Changing an antibody Fv at its interface with a DUF1952 protein

The starting design is an antibody Fv modelled against a DUF1952 domain-containing protein from Chloroflexota, possibly one domain of a larger protein.

Target sequence: MFERIVRGIPLWLFREYIEQIGAEGKDDGWLHGEGWRARLTQIEDFEIGSLRVGQVRLEFEGEADSVAGAMAALEPKLMRGGG

Starting design: VH: QVQLVQSGAEVKKPGSSVKVSCKASGGTSIILGTSWVRQAPGQGLEWMGWIDTDDGETNYAQKFQGRVIITADESSNTAYMELNSLKSEDTAVYYCAKWDLGPVFYLASGRDQVTQIWGQGTMVTVSS VL: DIVLTQTPLSLPVSLGDQASISCRSSQSVVDSKGKFFLHWYLQKPGQSPKLLIYKTSELASGVPDRFSGSGSGTDFTLKISRVEAEDLGVYFCSQDYSGKTQTFGAGTKLELK

This is the structural model for those sequences.
């Protein structure tokens, strides 16, 4: 398992991105792809002065090659949506 | 990485106005707000105001209220600071700055990539 | 406005020394939820200011770990464990408490003896 923090992308859109790379939601709170699963958790906003930015924790589990492939597919979507 | 590039130096007469630009370019980092800070020769830093580029709200230091107008043009990624009714004591280097939260995606176990990026500064000289 | 008072105004050092710079605010810049609004900057000669530390103790991206910050309430300290030539310049503390206004301290010049 590894973990990332993602800023500036709302939870609902982040879920859509993970579904677009081949995951389906299950009753266990995970999004399941082939050889991997991901979990999204809304966490406390990042704050500095009066500025606030939403944060979502991304957790990945699975086979090393499958997780690496899923991450490679996900990263361009995060750059486009967050940036 | 994201860089802030400001307009060039200006020489102005008392009573005139100056408008300094600050363009953000490069990178895909999350960039928040635009602050304007000036520094008279040999002096410290003086905050003038800021703009929240998300909603366009501005806040100005009381000293500059009524003389400064800070704006932003989202289509060109450019913020502006206009200072009116210039006096000789307005001679200073004018800086823009933005919070840079780093990439949208970062390793939770690693160091956070938060910093602040500053423009190169714009010298404004006010003399008769 | 919140006034920030830095001491000393000038700090002569030799390379390799430990250095310590104080910033005192006229009122608390830590809110009731424990959030910090005090930041530290270095301005080297002929350059723009550079953020070193945000929220009292967080190192800005790319800042070496020989820098550290601490404090609470109204009393804050920046420390450099081993001064290097690239650390020379003027250090400013700044606060953005409540987000309505920001102010800077007058600066502390770190210079060679």
């Amino acid at each position: 398992m590894f973990e990332r923090i993602v800023r500036g992308i709302p939870l609902w859109l982040f879920r859509e991105y993970i579904e677009q790379i081949g995951a389906e939601g299950k009753d266990d709170g995970w999004l399941h792809g082939e050889g991997w699963r991901a979990r999204l958790t809304q966490i406390e906003d990042f704050e500095i002065g009066s500025l606030r930015v939403g944060q979502v924790r991304l957790e990945f589990e699975g086979e090393a090659d499958s997780v690496a492939g899923a991450m490679a597919a996900l990263e361009p979507k995060l750059m486009r949506g967050g940036g | 990485q994201v860089q802030l590039v400001q307009s060039g130096a200006e020489v102005k007469k008392p009573g005139s106005s100056v408008k300094v630009s600050c363009k953000a370019s490069g990178g895909t980092s999350i960039i928040l707000g635009t602050s304007w800070v000036r520094q008279a020769p040999g002096q410290g830093l003086e905050w003038m105001g800021w703009i929240d580029t998300d909603d366009g709200e501005t806040n100005y230091a009381q000293k500059f209220q009524g003389r400064v107008i800070i704006t932003a043009d989202e289509s060109s990624n450019t913020a502006y600071m206009e200072l009116n009714s210039l006096k000789s004591e307005d001679t200073a280097v004018y800086y823009c700055a933005k919070w840079d939260l780093g990439p949208v995606f970062y390793l939770a176990s690693g160091r956070d990539q938060v910093t602040q990026i500053w423009g190169q500064g714009t010298m404004v000289t006010v003399s008769s | 406005d919140i006034v920030l008072t830095q001491t000393p105004l000038s700090l002569p050092v030799s390379l390799g020394d430990q250095a310590s710079i104080s910033c005192r605010s006229s009122q608390s810049v830590v809110d009731s939820k424990g959030k910090f609004f005090l930041h530290w900057y270095l301005q080297k000669p002929g350059q723009s200011p550079k953020l070193l530390i945000y929220k009292t103790s967080e190192l800005a991206s790319g800042v070496p770990d020989r820098f550290s910050g601490s404090g609470s309430g109204t009393d804050f300290t920046l420390k450099i464990s081993r001064v290097e030539a690239e650390d020379l310049g003027v250090y400013f503390c700044s606060q953005d408490y409540s987000g309505k206004t920001q102010t800077f301290g007058a600066g502390t010049k770190l210079e060679l003896k």

Numbering runs sequentially along each chain, without an antibody scheme. Antibody residues are labelled heavy or light; all others belong to the target. Structures and effects alike are computed, by comparing predicted interfaces, and none is measured.

The heavy CDR-H3 loop lies along the target strand running from Glu3 to Arg7. Heavy Val104 and heavy Tyr106 make backbone hydrogen bonds with Arg7 and Ile5, heavy Phe105 reaches the helical residues Met71 and Leu78, and heavy Asp112 forms a salt bridge with Arg7. A second target patch, from Phe46 to Val53, meets both chains: heavy Trp99, light His39 and light Tyr54 surround Ile48, while light Lys35 pairs with Glu47.

Each candidate is compared with the working design, the best one so far.

1. Heavy Ile31, in CDR-H1, has no steady contact with the target. What happens to binding if we go with heavy I31S? Prediction: it gets weaker, so the change is dropped. Serine makes no lasting contact either, and the interface offers no explanation for the loss.

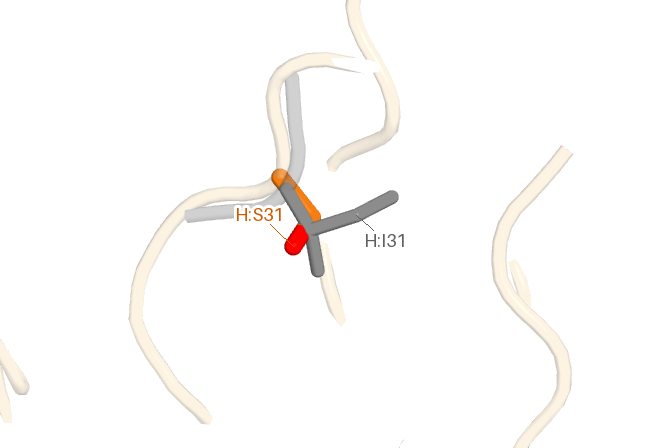
Heavy I31S, with no target residue near enough to draw; close-ups show the old side chain in gray, the new in orange and target residues in blue. These views use one predicted model apiece and draw its polar contacts as dashes; the description keeps to bonds found in a majority of the models.

2. Heavy Gly102, in CDR-H3, holds no regular contact with the target. Is heavy G102P a good idea or a bad one for binding? Prediction: a good idea; affinity rises, and this becomes the working design. The pose shifts, and the proline's backbone hydrogen-bonds to Arg7. Heavy Pro103 takes over the backbone pairing with Arg7 from heavy Val104, which leaves Ile9 for Arg4 and Val6, while heavy Leu101 releases Val53. Proline restricts a backbone that glycine leaves flexible, and it probably settles the loop one residue along the strand.

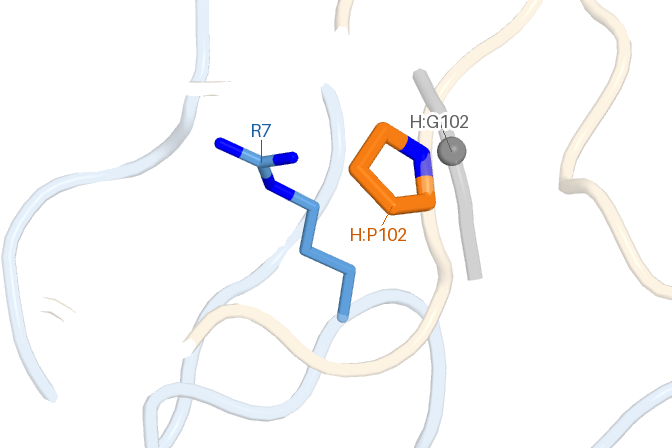
Heavy G102P beside target Arg7.

3. Heavy Ile30, in CDR-H1, rests against Arg7 and Val53. Does the heavy I30Y candidate bind more tightly than the working design? Prediction: no, less tightly, and isoleucine stays. Tyrosine keeps Val53 but loses Arg7, and new contacts elsewhere with Phe46, Gly49 and Ser50 do not compensate. The larger ring may fit poorly beside the arginine.

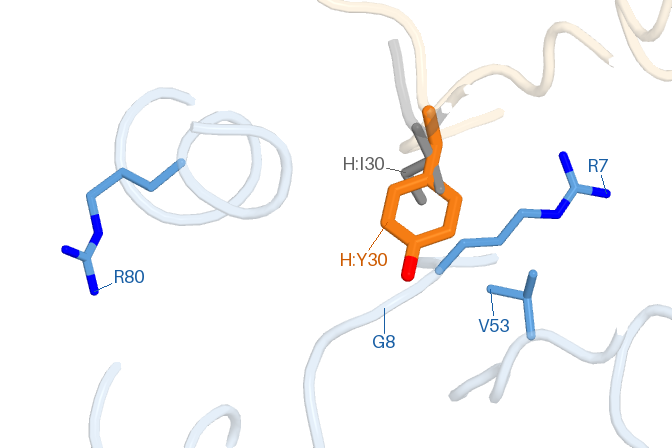
Heavy I30Y with target Arg7, Gly8, Val53 and Arg80.

4. Heavy Asp112, in CDR-H3, makes a salt bridge with Arg7. If the binder carried heavy D112N, would binding get stronger? Prediction: no, it would weaken, so aspartate is kept. Asparagine still hydrogen-bonds to Arg7. Since the two side chains are nearly the same size, the missing negative charge is the likely cause.

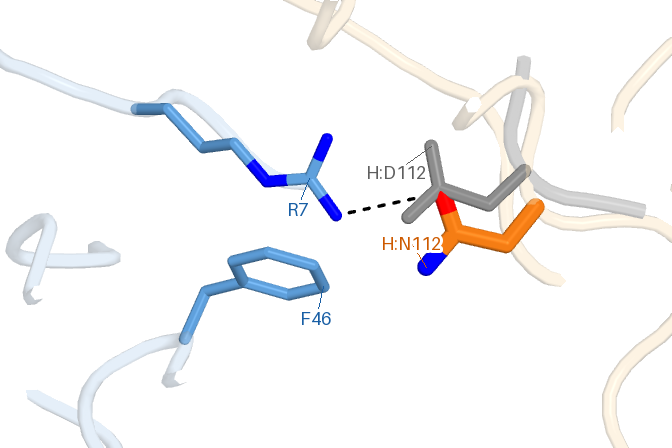
Heavy D112N with target Arg7 and Phe46.

5. Heavy Gly27, in CDR-H1, pairs its backbone with Gly82, and heavy Pro103 does likewise with Arg7. Tighter or looser binding after heavy G27E+P103V? Prediction: neither, really, and the working design stands. Glutamate finds no steady partner, while valine preserves the pairing with Arg7, which needs only backbone atoms. Heavy Pro102 loses its bond to Arg7, and heavy Val104 leaves Met79. The separate effects of the two changes cannot be told apart.

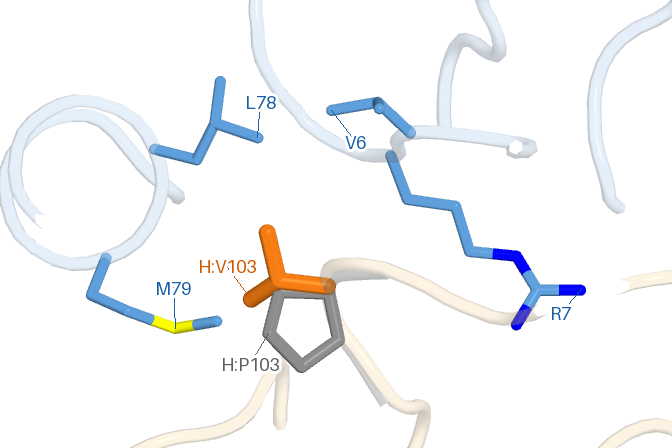
Heavy P103V with target Val6, Arg7, Leu78 and Met79.

6. Heavy Ile31 still has no consistent partner on the target. For binding, is heavy I31V an improvement or a regression? Prediction: neither; it performs on par and is not adopted. Valine also stays clear of the target, so trimming one carbon here probably matters little.

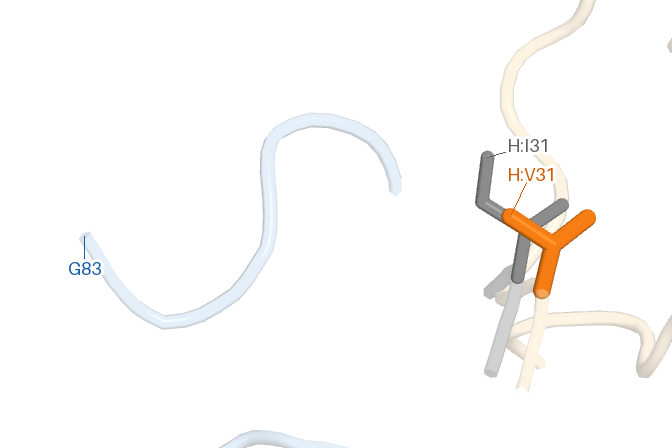
Heavy I31V near target Gly83.

7. Light Lys55, in CDR-L2, hydrogen-bonds to the backbone of Glu47 and leans on Ile48. What does light K55R do to binding? Prediction: very little, so lysine remains. Arginine reproduces both contacts. Either long, positive side chain seems able to lie along Ile48 and donate the hydrogen bond.

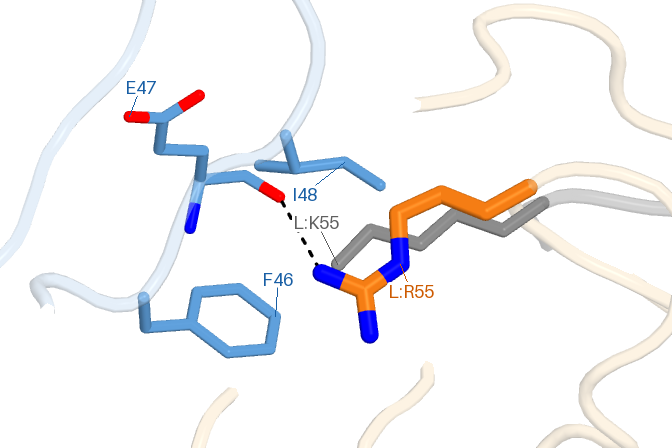
Light K55R with target Phe46, Glu47 and Ile48.

8. Heavy Val104, in CDR-H3, sits against Arg4, Val6, Leu78 and Met79. Heavy V104S: good idea or bad idea for binding? Prediction: good idea; affinity goes up, and the change joins the working design. Serine gives up Leu78 and Met79 but stays against Arg4 and Val6, adding a hydrogen bond to Arg4. Heavy Tyr106 now also bonds to Arg4, heavy Leu107 pairs its backbone with Glu3, and light Asp96 meets Gly49. A small polar side chain likely lets the loop sit more snugly along the strand.

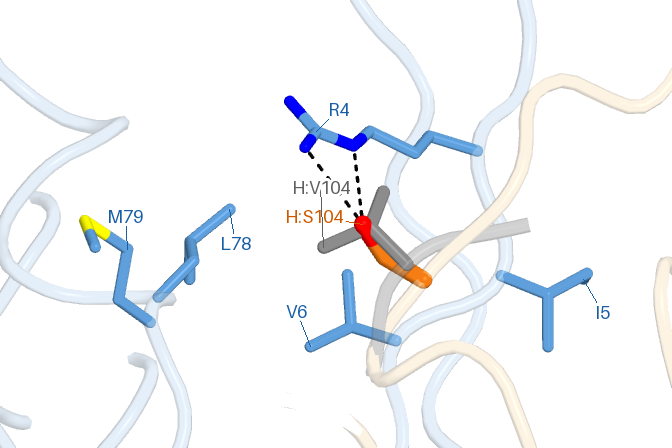
Heavy V104S with target Arg4, Ile5, Val6, Leu78 and Met79.

9. In CDR-H3, heavy Phe105 now pairs its backbone with Ile5 and lies against Ile5 and Arg7. Heavy Leu107 pairs with Glu3 and touches Glu3 and Ile5. Does heavy F105Y+L107V bind more tightly than the working design? Prediction: yes, more tightly, and both changes are carried forward. The new residues keep the same partners, and heavy Tyr106, between them, gains Met71. Valine favors an extended backbone and tyrosine retains the aromatic ring, which may steady the pairing, but neither change can be credited alone.

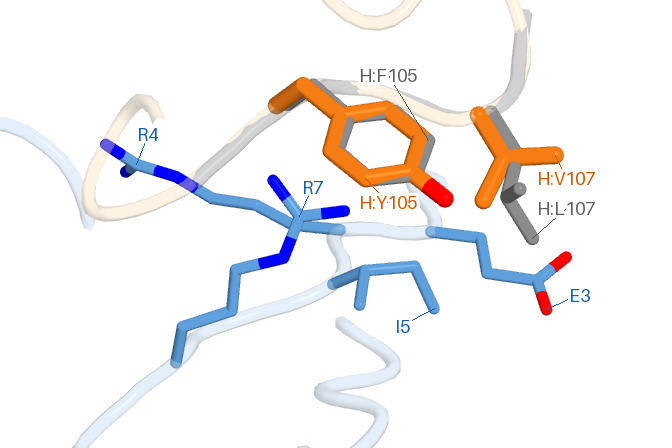
Heavy F105Y+L107V with target Glu3, Arg4, Ile5 and Arg7.

10. Heavy Ile31 remains without a steady target contact in the updated working design. Would heavy I31S strengthen binding here? Prediction: no, binding would stay about the same, and isoleucine is retained. Serine again engages nothing. The same change fared worse in the starting design, so its effect may depend on the rest of the binder; the contacts do not show how.

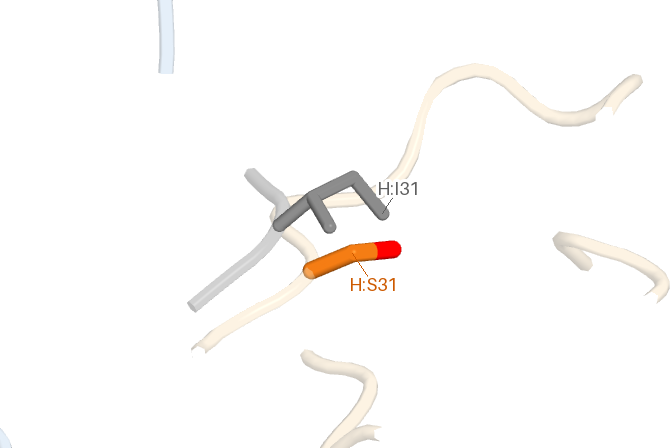
Heavy I31S, with no target residue within drawing range.

11. Heavy Leu101, in CDR-H3, touches Arg7 and Phe46, while heavy Pro103 pairs its backbone with Arg7. Is binding tighter or looser after heavy L101I+P103F? Prediction: neither, so both changes are left behind. Isoleucine keeps leucine's partners. Phenylalanine holds the backbone bond and adds packing against Val6, Arg7, Ile9 and Leu78, yet the extra hydrophobic contact brings the pair no net gain.

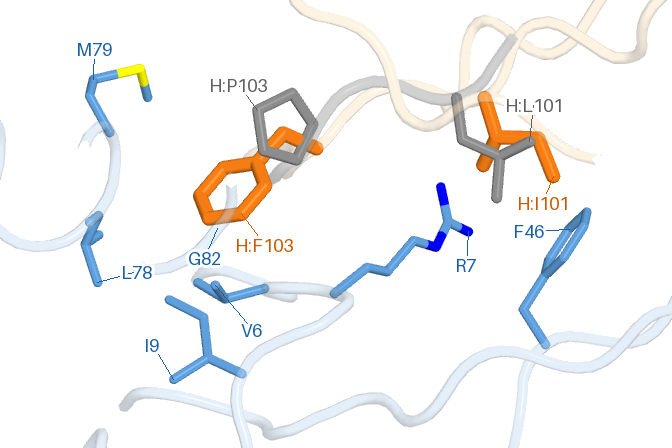
Heavy L101I+P103F with target Val6, Arg7, Ile9, Phe46 and Leu78.

12. Heavy Tyr106, in CDR-H3, hydrogen-bonds to Arg4 and rests on Arg4 and Met71. Is heavy Y106K an improvement or a regression in binding? Prediction: a regression, and tyrosine stays. Lysine loses those contacts and touches Phe2 instead. Its positive charge is plausibly unwelcome so near Arg4.

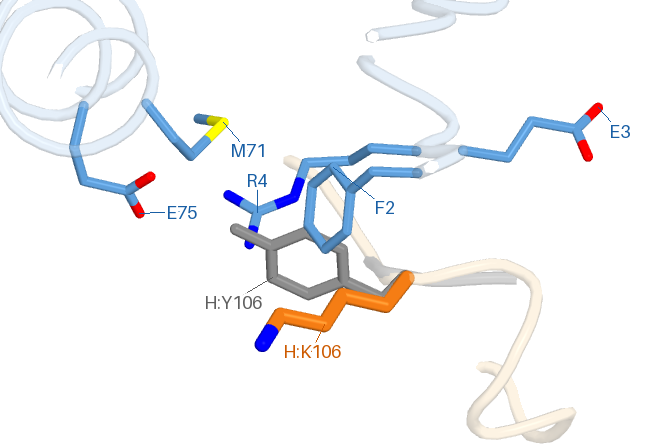
Heavy Y106K with target Phe2, Glu3, Arg4, Met71 and Glu75.

13. Heavy Pro103 meets the target through its backbone bond with Arg7. What happens to binding with heavy P103F alone? Prediction: it is roughly unchanged, and proline is kept. The bond persists, but this time the ring lies against Gly81. With valine also tolerated in an earlier pair, this position appears to contribute mainly its backbone.

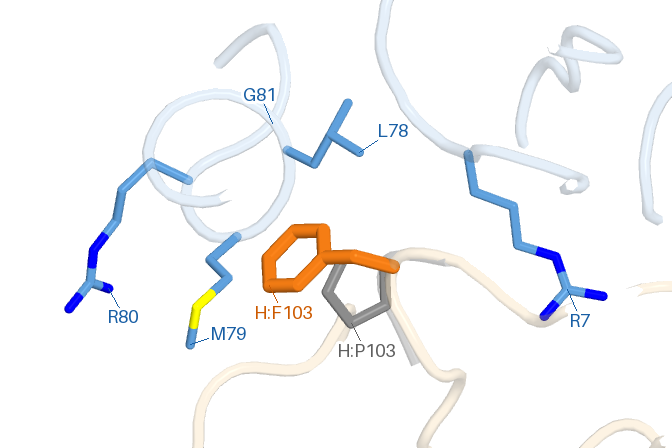
Heavy P103F with target Arg7, Leu78, Met79, Arg80 and Gly81.

14. Light Gly99, in CDR-L3, hydrogen-bonds through its backbone to Ser50. Is light G99S a good or a bad idea for binding? Prediction: neither; binding holds steady, and the working design is unchanged. Serine has no lasting target contact, and heavy Tyr106 slips off Met71. Both lost contacts therefore seem to be minor.

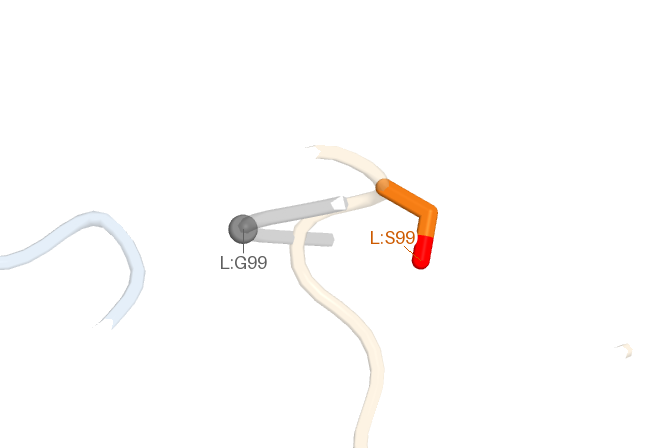
Light G99S, with the old binder laid onto the new pose and no target residue close enough to draw.

15. Heavy Asp52, in CDR-H2, only grazes Leu51. Does the heavy D52E candidate bind more tightly than the working design? Prediction: no, about as tightly, so aspartate remains. Glutamate brushes Ser50 and Leu51, while heavy Tyr106 loses Met71. Neither of the residues it reaches offers a positive charge, which may be why a longer acid gains nothing.

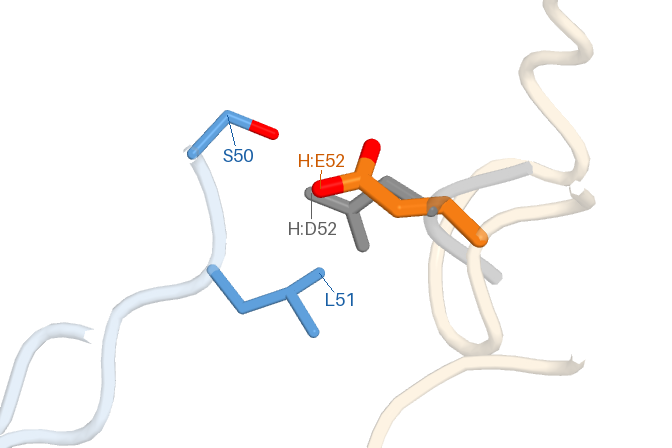
Heavy D52E with target Ser50 and Leu51.

16. Heavy Pro102 bonds through its backbone to Arg7, and heavy Tyr106 hydrogen-bonds to Arg4 while touching Arg4 and Met71. If the binder carried heavy P102G+Y106F, would binding get stronger? Prediction: no, it would weaken instead, and the pair is rejected. The pose shifts and glycine loses contact. Heavy Ser104 gives up its bond to Arg4 and replaces heavy Pro103 opposite Arg7, while phenylalanine pairs with Ile5 and lies against Ile5 and Arg7. This resembles the starting alignment. Removing proline may let the loop slide back, though the missing tyrosine hydroxyl could also contribute.

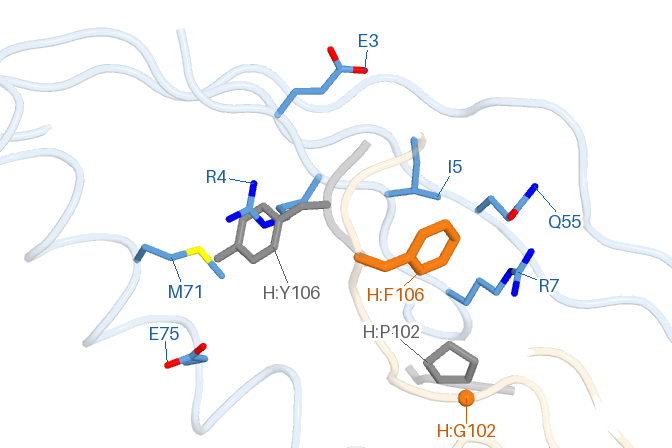
Heavy P102G+Y106F with target Glu3, Arg4, Ile5, Arg7 and Met71.

17. Heavy Ser104 hydrogen-bonds to Arg4 and nestles against Arg4 and Val6. Tighter or looser binding after heavy S104G? Prediction: much looser, so serine stays. Glycine only skims Ile5, Val6 and Arg7. It offers neither the packing that valine and serine both supply nor serine's hydroxyl, and its flexibility probably loosens the middle of the paired stretch.

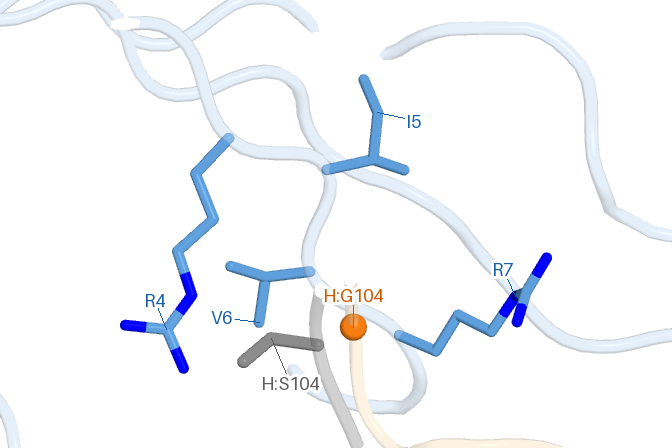
Heavy S104G with target Arg4, Ile5, Val6 and Arg7.

18. Heavy Tyr106 lies against Arg4 and Met71, with a hydrogen bond to the arginine. In terms of binding, is heavy Y106N an improvement or a regression? Prediction: neither; it is on par, and tyrosine is retained. Like lysine, asparagine trades these contacts for Phe2. Since the neutral residue is tolerated, lysine's penalty more likely comes from its charge or length than from losing the ring.

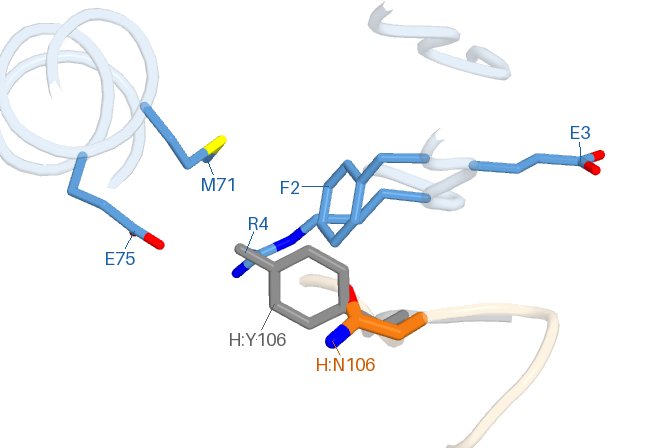
Heavy Y106N with target Phe2, Glu3, Arg4, Met71 and Glu75.

The best design overall carries heavy G102P+V104S+F105Y+L107V. It is predicted to bind far better than the start, with a confidently modelled interface.

Final design: VH: QVQLVQSGAEVKKPGSSVKVSCKASGGTSIILGTSWVRQAPGQGLEWMGWIDTDDGETNYAQKFQGRVIITADESSNTAYMELNSLKSEDTAVYYCAKWDLPPSYYVASGRDQVTQIWGQGTMVTVSS VL: DIVLTQTPLSLPVSLGDQASISCRSSQSVVDSKGKFFLHWYLQKPGQSPKLLIYKTSELASGVPDRFSGSGSGTDFTLKISRVEAEDLGVYFCSQDYSGKTQTFGAGTKLELK

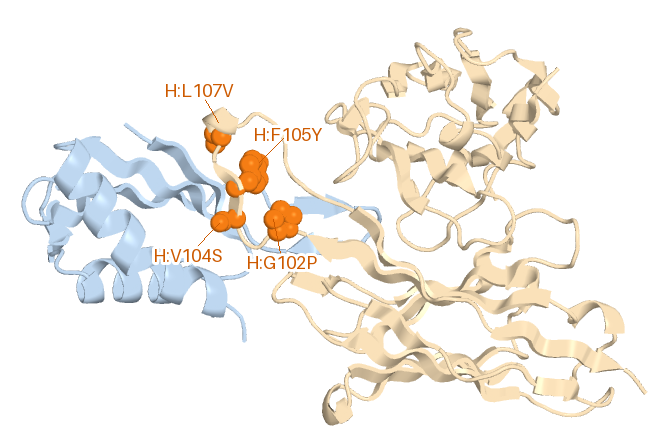
The whole final complex, with the target in pale blue, the binder in pale orange and side chains that differ from the start as orange spheres.

What this target wants, according to the predictions, is a CDR-H3 laid along its Glu3 to Arg7 strand, with the backbones of heavy 103, 105 and 107 paired to Arg7, Ile5 and Glu3. They favor proline at heavy 102 to set that alignment and a small hydrogen-bonding side chain, serine, at heavy 104 beside Arg4. Tyrosine at heavy 105 and valine at heavy 107 are favored as a pair. Around Arg7, the preference is for a negative charge at heavy 112 and isoleucine over tyrosine at heavy 30.

In the second patch, the model keeps heavy Trp99, light His39 and light Tyr54 against Ile48, heavy Leu32 and heavy Trp50 against Leu51, and light Lys35 paired with Glu44 and Glu47, although none of these was varied. Light 55 accepts lysine or arginine, heavy 103 tolerates other hydrophobic residues, and heavy 106 can do without its ring.

The predictions argue most strongly against glycine at heavy 104. They also disfavor lysine at heavy 106, neutralizing heavy 112, and returning heavy 102 to glycine together with phenylalanine at heavy 106.